# Interface mutations in a minibinder against bacterial lumazine synthase

The starting design is an 83-residue helical minibinder that lays its second and third helices against a helix of bacterial 6,7-dimethyl-8-ribityllumazine synthase, an enzyme of riboflavin biosynthesis. All structures here are computer models, and the effects on binding are predicted from them rather than measured.

Target sequence: MTSTDTTSSKQTVAFIQACWHRDIVDRCKESFQKEMSSRSDINVECFEVAGAFEIPLHAKLLAQTGKYAAIVGAGLVTNSGIYRHEYVAQAVVSGLMQVQLETTTPVFSVVLTPHNFHNSEEHISFFREHFVVKGAEAASACISTLASLAKLKA

Starting design: SGAVAALMAEIRAAARDPGLVLTEEEVRATFRRFGRRAQEALRELRESGEATVQQSDQLADQIYSLMVAFEDAALERYRRANQ

In silico complex, binder last:
């Protein structure tokens, strides 16, 4: 039996990030957290996974707990090894869509795959700034979607 | 939109200008300046509501590709000038 604890009155969102390129992806996390805190009462819990391929499984497991109103997956996928980065992005985005539909939990993707990424400060700086924007966009989408879904359930 | 188009044209012109011979440090500085201007122009585009997220992301990708092309061309001009 649930107590009078109002855990259901305050929503929590999971933010899952891949560990590669932390200097860049952390800017998305920080921007997302800032925007969520300034525009909502929604709590953000952050998780880190080994790479972009690990994001969909983590998202599914978190969604199945029933604790999270929405999930955000963030990462920067650059060309490495024998895998083409667009195949990695396609697999991740498709997996996140599947999680969303299977669990009826909104899932937002900030998994970017720049062509010709160079590991120099100038290129890193471009994506660092871009991810600030993407973090704020994800927060706006999250807040708007949760409000919209609340109206459907009313 | 207008700011994004103007920036893209400027980056293309800089890539193609045979008289623009920059040192490696100047190429890096110019790349950073283009990047800052790109993010500002894209932010304005998103805030105006005139572009979808998909259109904005596509423009960001195009701008980055142009910046890389500028960088490659500018470094090649530098190398030729210092033969």
């Amino acid at each position: 039996m649930t107590s009078t604890d109002t855990t259901s009155s305050k929503q929590t969102v999971a933010f899952i990030q891949a560990c590669w390129h932390r200097d860049i992806v952390d800017r998305c996390k920080e921007s997302f957290q800032k925007e969520m805190s300034s525009r909502s009462d929604i709590n953000v819990e952050c998780f880190e996974v080994a790479g972009a391929f690990e994001i969909p499984l983590h998202a599914k497991l978190l969604a199945q707990t029933g604790k999270y109103a929405a999930i955000v997956g963030a990462g920067l996928v650059t060309n490495s090894g024998i895998y083409r980065h667009e195949y990695v992005a396609q697999a991740v985005v498709s997996g996140l869509m599947q999680v969303q539909l299977e669990t009826t939990t909104p899932v937002f993707s900030v998994v970017l795959t720049p062509h010709n990424f160079h590991n120099s400060e100038e290129h890193i700086s471009f994506f660092r700034e871009h991810f600030v924007v993407k973090g704020a966009e994800a927060a706006s989408a999250c807040i708007s979607t949760l409000a919209s879904l609340a109206k459907l359930k009313a | 939109s207008g700011a994004v188009a103007a920036l893209m044209a400027e980056i293309r012109a800089a890539a193609r200008d045979p008289g623009l011979v920059l040192t490696e440090e100047e190429v890096r500085a110019t790349f950073r300046r283009f990047g800052r201007r790109a993010q500002e122009a894209l932010r304005e585009l998103r805030e105006s509501g005139e572009a979808t997220v998909q259109q904005s992301d596509q423009l960001a990708d195009q701008i980055y590709s142009l910046m890389v092309a500028f960088e490659d061309a500018a470094l090649e001009r530098y190398r030729r000038a210092n033969q």

On binder helix 2, Arg28, Phe31 and Arg32 gather around target Glu122, Gln39 lies against target Glu129 and His130, and Arg46 forms a salt bridge with target Glu137. On helix 3, Tyr64 and Glu71 hydrogen-bond to target His123, Tyr64 and Met67 cover target Phe126, and Asp57 pairs with target Lys134. Throughout, residues numbered above 100 belong to the target and the rest to the binder. Each design is made from and compared with the reference, the best design up to that point.

## 1. Tryptophan at position 31

With tryptophan in place of Phe31 on helix 2, predicted binding is weaker. Both rings rest against target Glu122 and His123, and the indole adds a hydrogen bond to the Glu122 backbone. The contacts do not explain the decline.

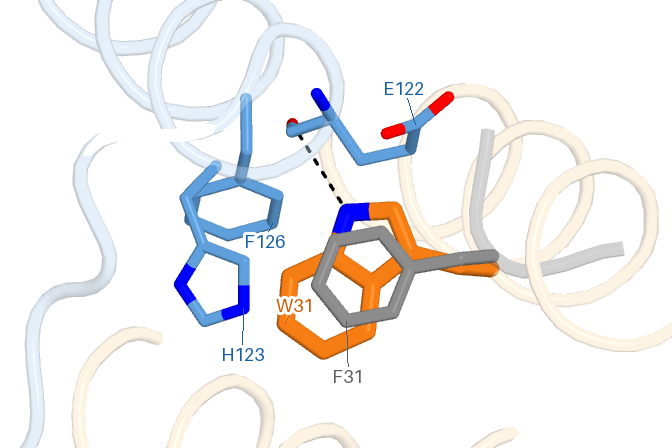
Tryptophan (orange) in place of Phe31 (gray), with target Glu122, His123 and Phe126 (blue). Only one of the repeated predictions is pictured each time, with dashes for its possible hydrogen bonds; only those that persist from model to model count as bonds in the text.

## 2. Glutamine at position 35

Glutamine in place of Gly35 on helix 2 makes computed binding go down sharply. The glycine only grazes target Phe126. The mutant cannot be placed on the target with confidence, so there are no reliable new contacts to interpret.

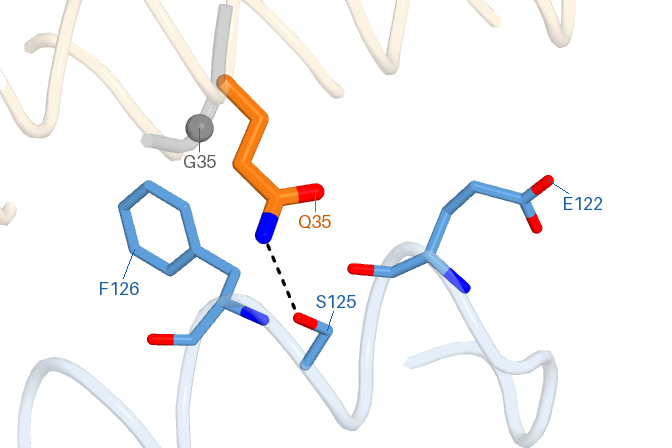
Glutamine in place of Gly35, with target Glu122, Ser125 and Phe126.

## 3. Asparagine at 31 and arginine at 38

This design has asparagine in place of Phe31 and arginine in place of Ala38, both on helix 2, and is expected to be a much weaker binder. It gives up the ring that meets target Glu122 and His123, and puts a long, charged chain where alanine just reaches target Phe126. Either could disturb the fit, but the modelled placement is too uncertain to say.

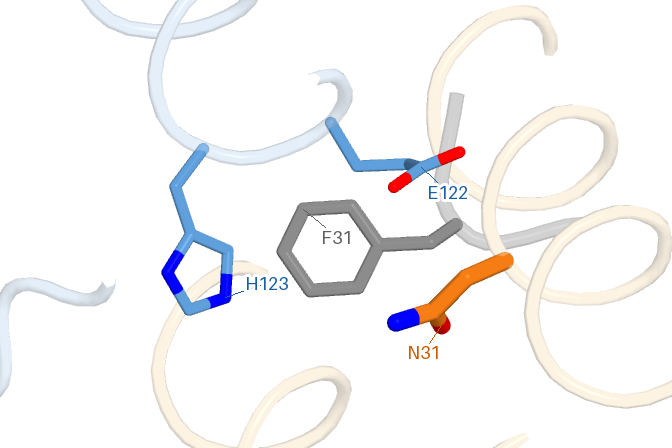
Asparagine in place of Phe31, with target Glu122 and His123.

## 4. Methionine at position 61

With methionine in place of Asp61 on helix 3, predicted affinity increases. The aspartate has no consistent partner, whereas methionine reaches target Pro114 and Phe127. A flexible, nonpolar chain probably suits these hydrophobic rings better than a short carboxylate that prefers water. Binder Tyr64 also gains contact with target Pro114 and Phe117, and Asp57 settles against target Lys134. This design becomes the reference.

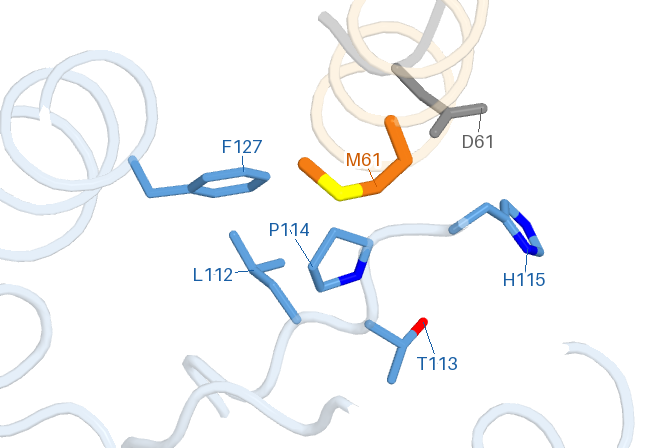
Methionine in place of Asp61, with target Pro114, His115 and Phe127 among its neighbours.

## 5. Isoleucine at 68 and asparagine at 72

Isoleucine in place of Val68 and asparagine in place of Asp72, both on helix 3, give a design predicted to bind more weakly. Isoleucine presses on target Asn116 and His123, which valine only skims, but position 72 loses its faint contact with target His118. Binder Glu71 also stops packing against His123, so the added bulk may simply displace an existing contact.

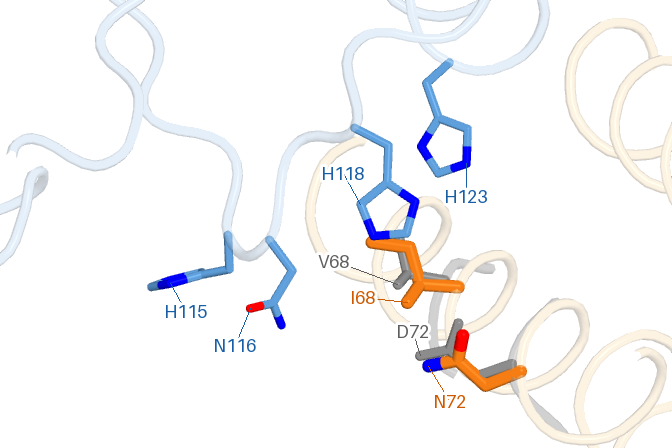
Isoleucine in place of Val68 and asparagine in place of Asp72, with target His115, Asn116, His118 and His123.

## 6. Methionine at 31 and histidine at 64

With methionine in place of Phe31 and histidine in place of Tyr64, computed binding goes down. Methionine keeps contact with target Glu122 but not His123. The histidine retains the hydrogen bond to His123 and touches Phe126 and Phe127, yet loses the tyrosine's reach to the target loop at Pro114, Phe117 and His118. Elsewhere, binder Val68 meets target Asn116, while Gln39 loses a hydrogen bond to target His130. Reduced aromatic coverage at either mutated site may be responsible.

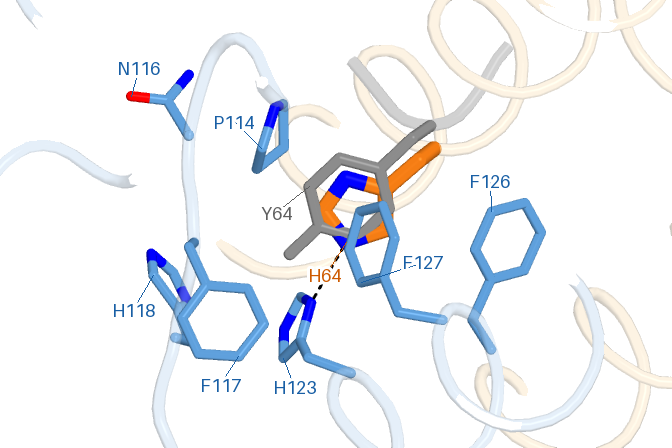
Histidine in place of Tyr64, with target Pro114, Phe117, His118, His123, Phe126 and Phe127.

## 7. Glutamine at position 35, with Met61 present

Glutamine in place of Gly35, now in the Met61 reference, makes predicted binding far weaker. The new side chain lies on target Phe126 and hydrogen-bonds to Glu129 and the Ser125 backbone. One helical turn away, however, binder Gln39 loses both its hydrogen bond and its packing with target His130. The two glutamines may be hard to accommodate together.

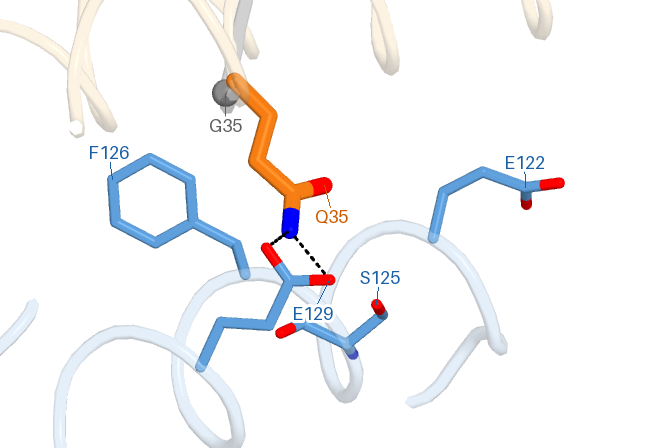
Glutamine in place of Gly35, with target Glu122, Ser125, Phe126 and Glu129.

## 8. Histidine at position 31

With histidine in place of Phe31, predicted affinity decreases steeply. Histidine preserves the contacts with target Glu122 and His123 and adds a hydrogen bond to the Glu122 backbone, so no missing partner accounts for the result. Its smaller, more polar ring may be less favorable to bury.

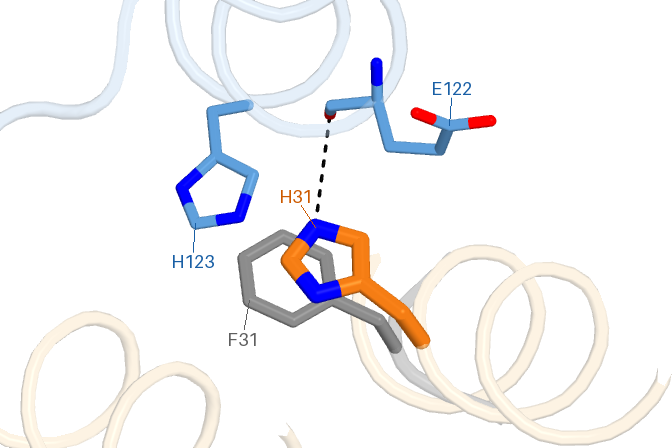
Histidine in place of Phe31, with target Glu122 and His123.

## 9. Glutamine at 35 and phenylalanine at 39

Glutamine in place of Gly35 and phenylalanine in place of Gln39 yield a design predicted to bind more tightly. Gln35 rests on target Phe126 and hydrogen-bonds to the Ser125 and Phe126 backbone and to the Ser125 and Glu129 side chains. Phe39 gives up the hydrogen bond to target His130 but spreads across Phe126, Glu129 and His130. The gain comes even though Met61 and Tyr64 lose contact with target Pro114, and Tyr64 with Phe117.

Only position 39 differs from design 7, so phenylalanine makes the difference when Gln35 is present, perhaps by giving it a more compatible neighbour. Its effect beside Gly35 is untested. Both mutations pass into the new reference.

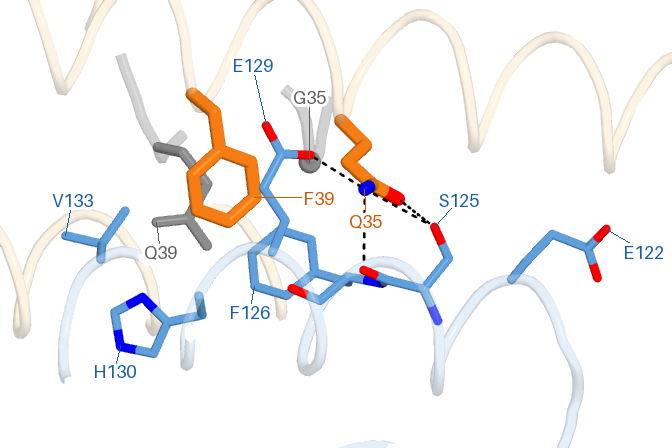
Phenylalanine in place of Gln39 and glutamine in place of Gly35, with target Ser125, Phe126, Glu129 and His130.

## 10. Histidine at 39 and leucine at 68

With histidine in place of Phe39 and leucine in place of Val68, computed binding goes down markedly. Histidine meets the same target residues as phenylalanine, but Gln35 loses its hydrogen bond to the target Phe126 backbone. Leucine sits against target Asn116 and His118, and Met61 and Tyr64 regain loop contacts, without compensating. The more polar ring is a plausible cause, although the mutations are not separated.

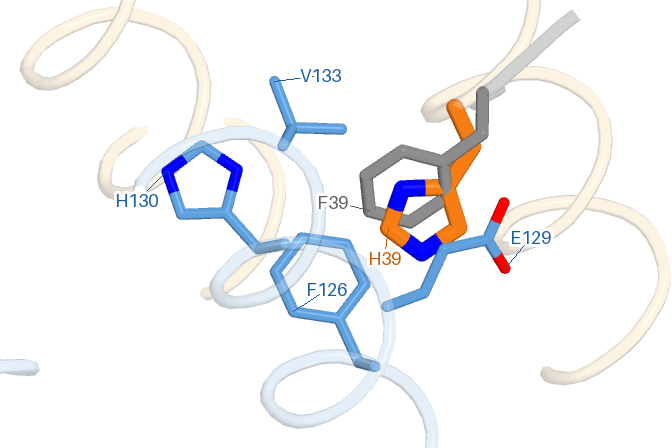
Histidine in place of Phe39, with target Phe126, Glu129, His130 and Val133.

## 11. Tyrosine at 39 and aspartate at 71

A design with tyrosine in place of Phe39 and aspartate in place of Glu71 is expected to be a far weaker binder. Tyrosine leaves target Phe126 and His130 and merely brushes Glu129 and Val133, suggesting that its hydroxyl does not fit. The shorter aspartate loses the hydrogen bond to target His123, so either mutation could contribute. Again, loop contacts return while Gln35 loses its bond to the Phe126 backbone.

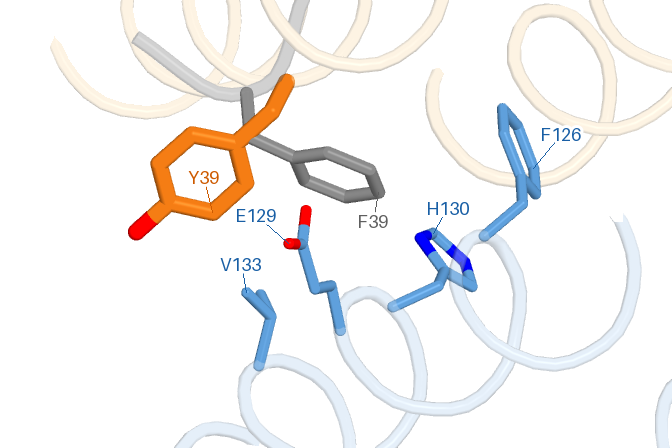
Tyrosine in place of Phe39, with target Phe126, Glu129, His130 and Val133.

## 12. Valine at position 61

Valine in place of Met61 makes predicted binding weaker. In the reference, methionine lies against target Phe127 and His130, whereas valine makes no lasting contact. Together with the original aspartate, this suggests that the position needs reach, and that nonpolar character alone is insufficient.

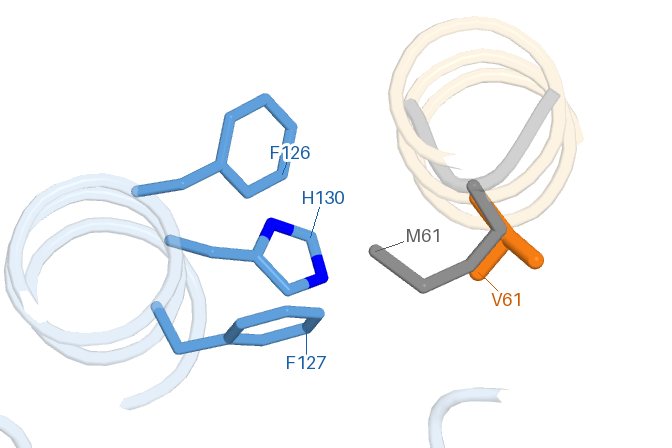
Valine in place of Met61, with target Phe126, Phe127 and His130.

## 13. Leucine at 35 and proline at 39

With leucine in place of Gln35 and proline in place of Phe39, predicted affinity decreases greatly. Leucine touches target Ser125 and Phe126 but cannot form the glutamine's hydrogen bonds. Proline retains only the contact with target Glu129 and, lacking a backbone amide hydrogen, may also strain helix 2.

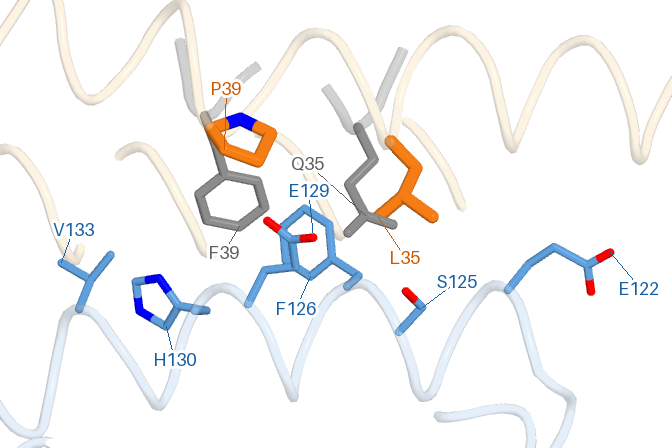
Leucine in place of Gln35 and proline in place of Phe39, with target Ser125, Phe126, Glu129 and His130.

## 14. Arginine at position 39

Carrying arginine in place of Phe39, the design is predicted to bind much more weakly. Arginine forms a salt bridge with target Glu129 but leaves Phe126 and His130, and Gln35 loses its bond to the Phe126 backbone. A charge pair that competes with water is probably poor compensation for the aromatic packing.

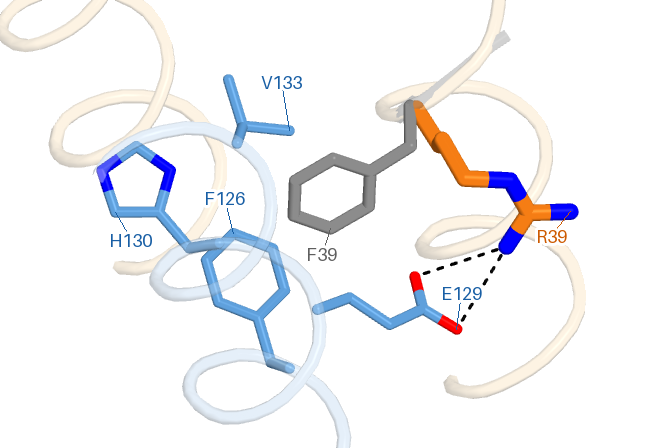
Arginine in place of Phe39, with target Phe126, Glu129, His130 and Val133.

## 15. Phenylalanine at 35 and asparagine at 68

With phenylalanine in place of Gln35 and asparagine in place of Val68, computed binding goes down sharply. The ring covers target Ser125, Phe126 and Glu129 without hydrogen-bonding to them. Asn68 bonds to the target backbone at His115 and Asn116, Glu71 gains a bond to His118, and Tyr64 meets Pro114. Losing the Gln35 network may outweigh these additions, though a cost from Asn68 cannot be excluded.

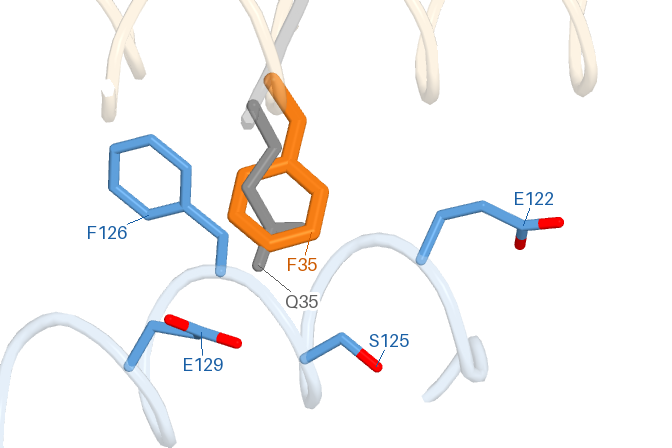
Phenylalanine in place of Gln35, with target Glu122, Ser125, Phe126 and Glu129.

## 16. Tryptophan at position 31, with Gln35, Phe39 and Met61 present

With tryptophan in place of Phe31 in the current reference, predicted binding is stronger, and the mutation is kept. As in design 1, the indole preserves the contacts with target Glu122 and His123 and adds a hydrogen bond to the Glu122 backbone. These contacts leave the opposite outcomes unexplained. The intervening mutations may seat the helices in a way that better suits the larger ring.

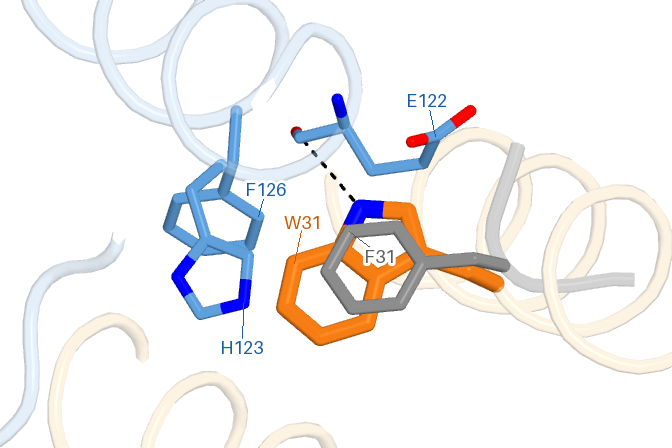
Tryptophan in place of Phe31, with target Glu122, His123 and Phe126.

## The final design and what the target favors

Design 16 is the best overall and is predicted to bind far more tightly than the start, with a confidently modelled interface. It carries tryptophan in place of Phe31, glutamine in place of Gly35, phenylalanine in place of Gln39 and methionine in place of Asp61.

Final design: SGAVAALMAEIRAAARDPGLVLTEEEVRATWRRFQRRAFEALRELRESGEATVQQSDQLAMQIYSLMVAFEDAALERYRRANQ

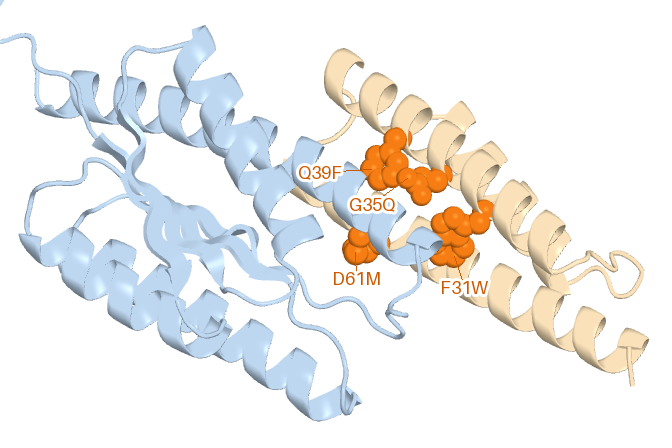
The final complex, with the target in pale blue, the binder in pale orange and the side chains that differ from the start as orange spheres.

The predictions favor a binder that covers the ring-rich face of the target helix, formed by His123, Phe126, Phe127 and His130, and hydrogen-bonds along its edge. On binder helix 2, that means phenylalanine at 39 with a hydrogen-bonding glutamine at 35, which is favored only in that pairing. Position 31 prefers a large, mostly nonpolar ring, with tryptophan ahead once the other retained mutations are present. On helix 3, a long nonpolar chain at 61 reaches target Phe127. Tyr64 and Glu71 hold target His123 and appear worth keeping, although neither is mutated alone.

The predictions disfavor short side chains at 61, histidine at 31 and arginine at 39, along with the paired mutations that put polar rings or proline at 39 or nonpolar groups at 35. Designs that add contacts from position 68 to the target loop all fall behind, though each carries a second mutation. An extra hydrogen bond or salt bridge does not by itself ensure stronger predicted binding, and a mutation rejected in one background can be favored in another.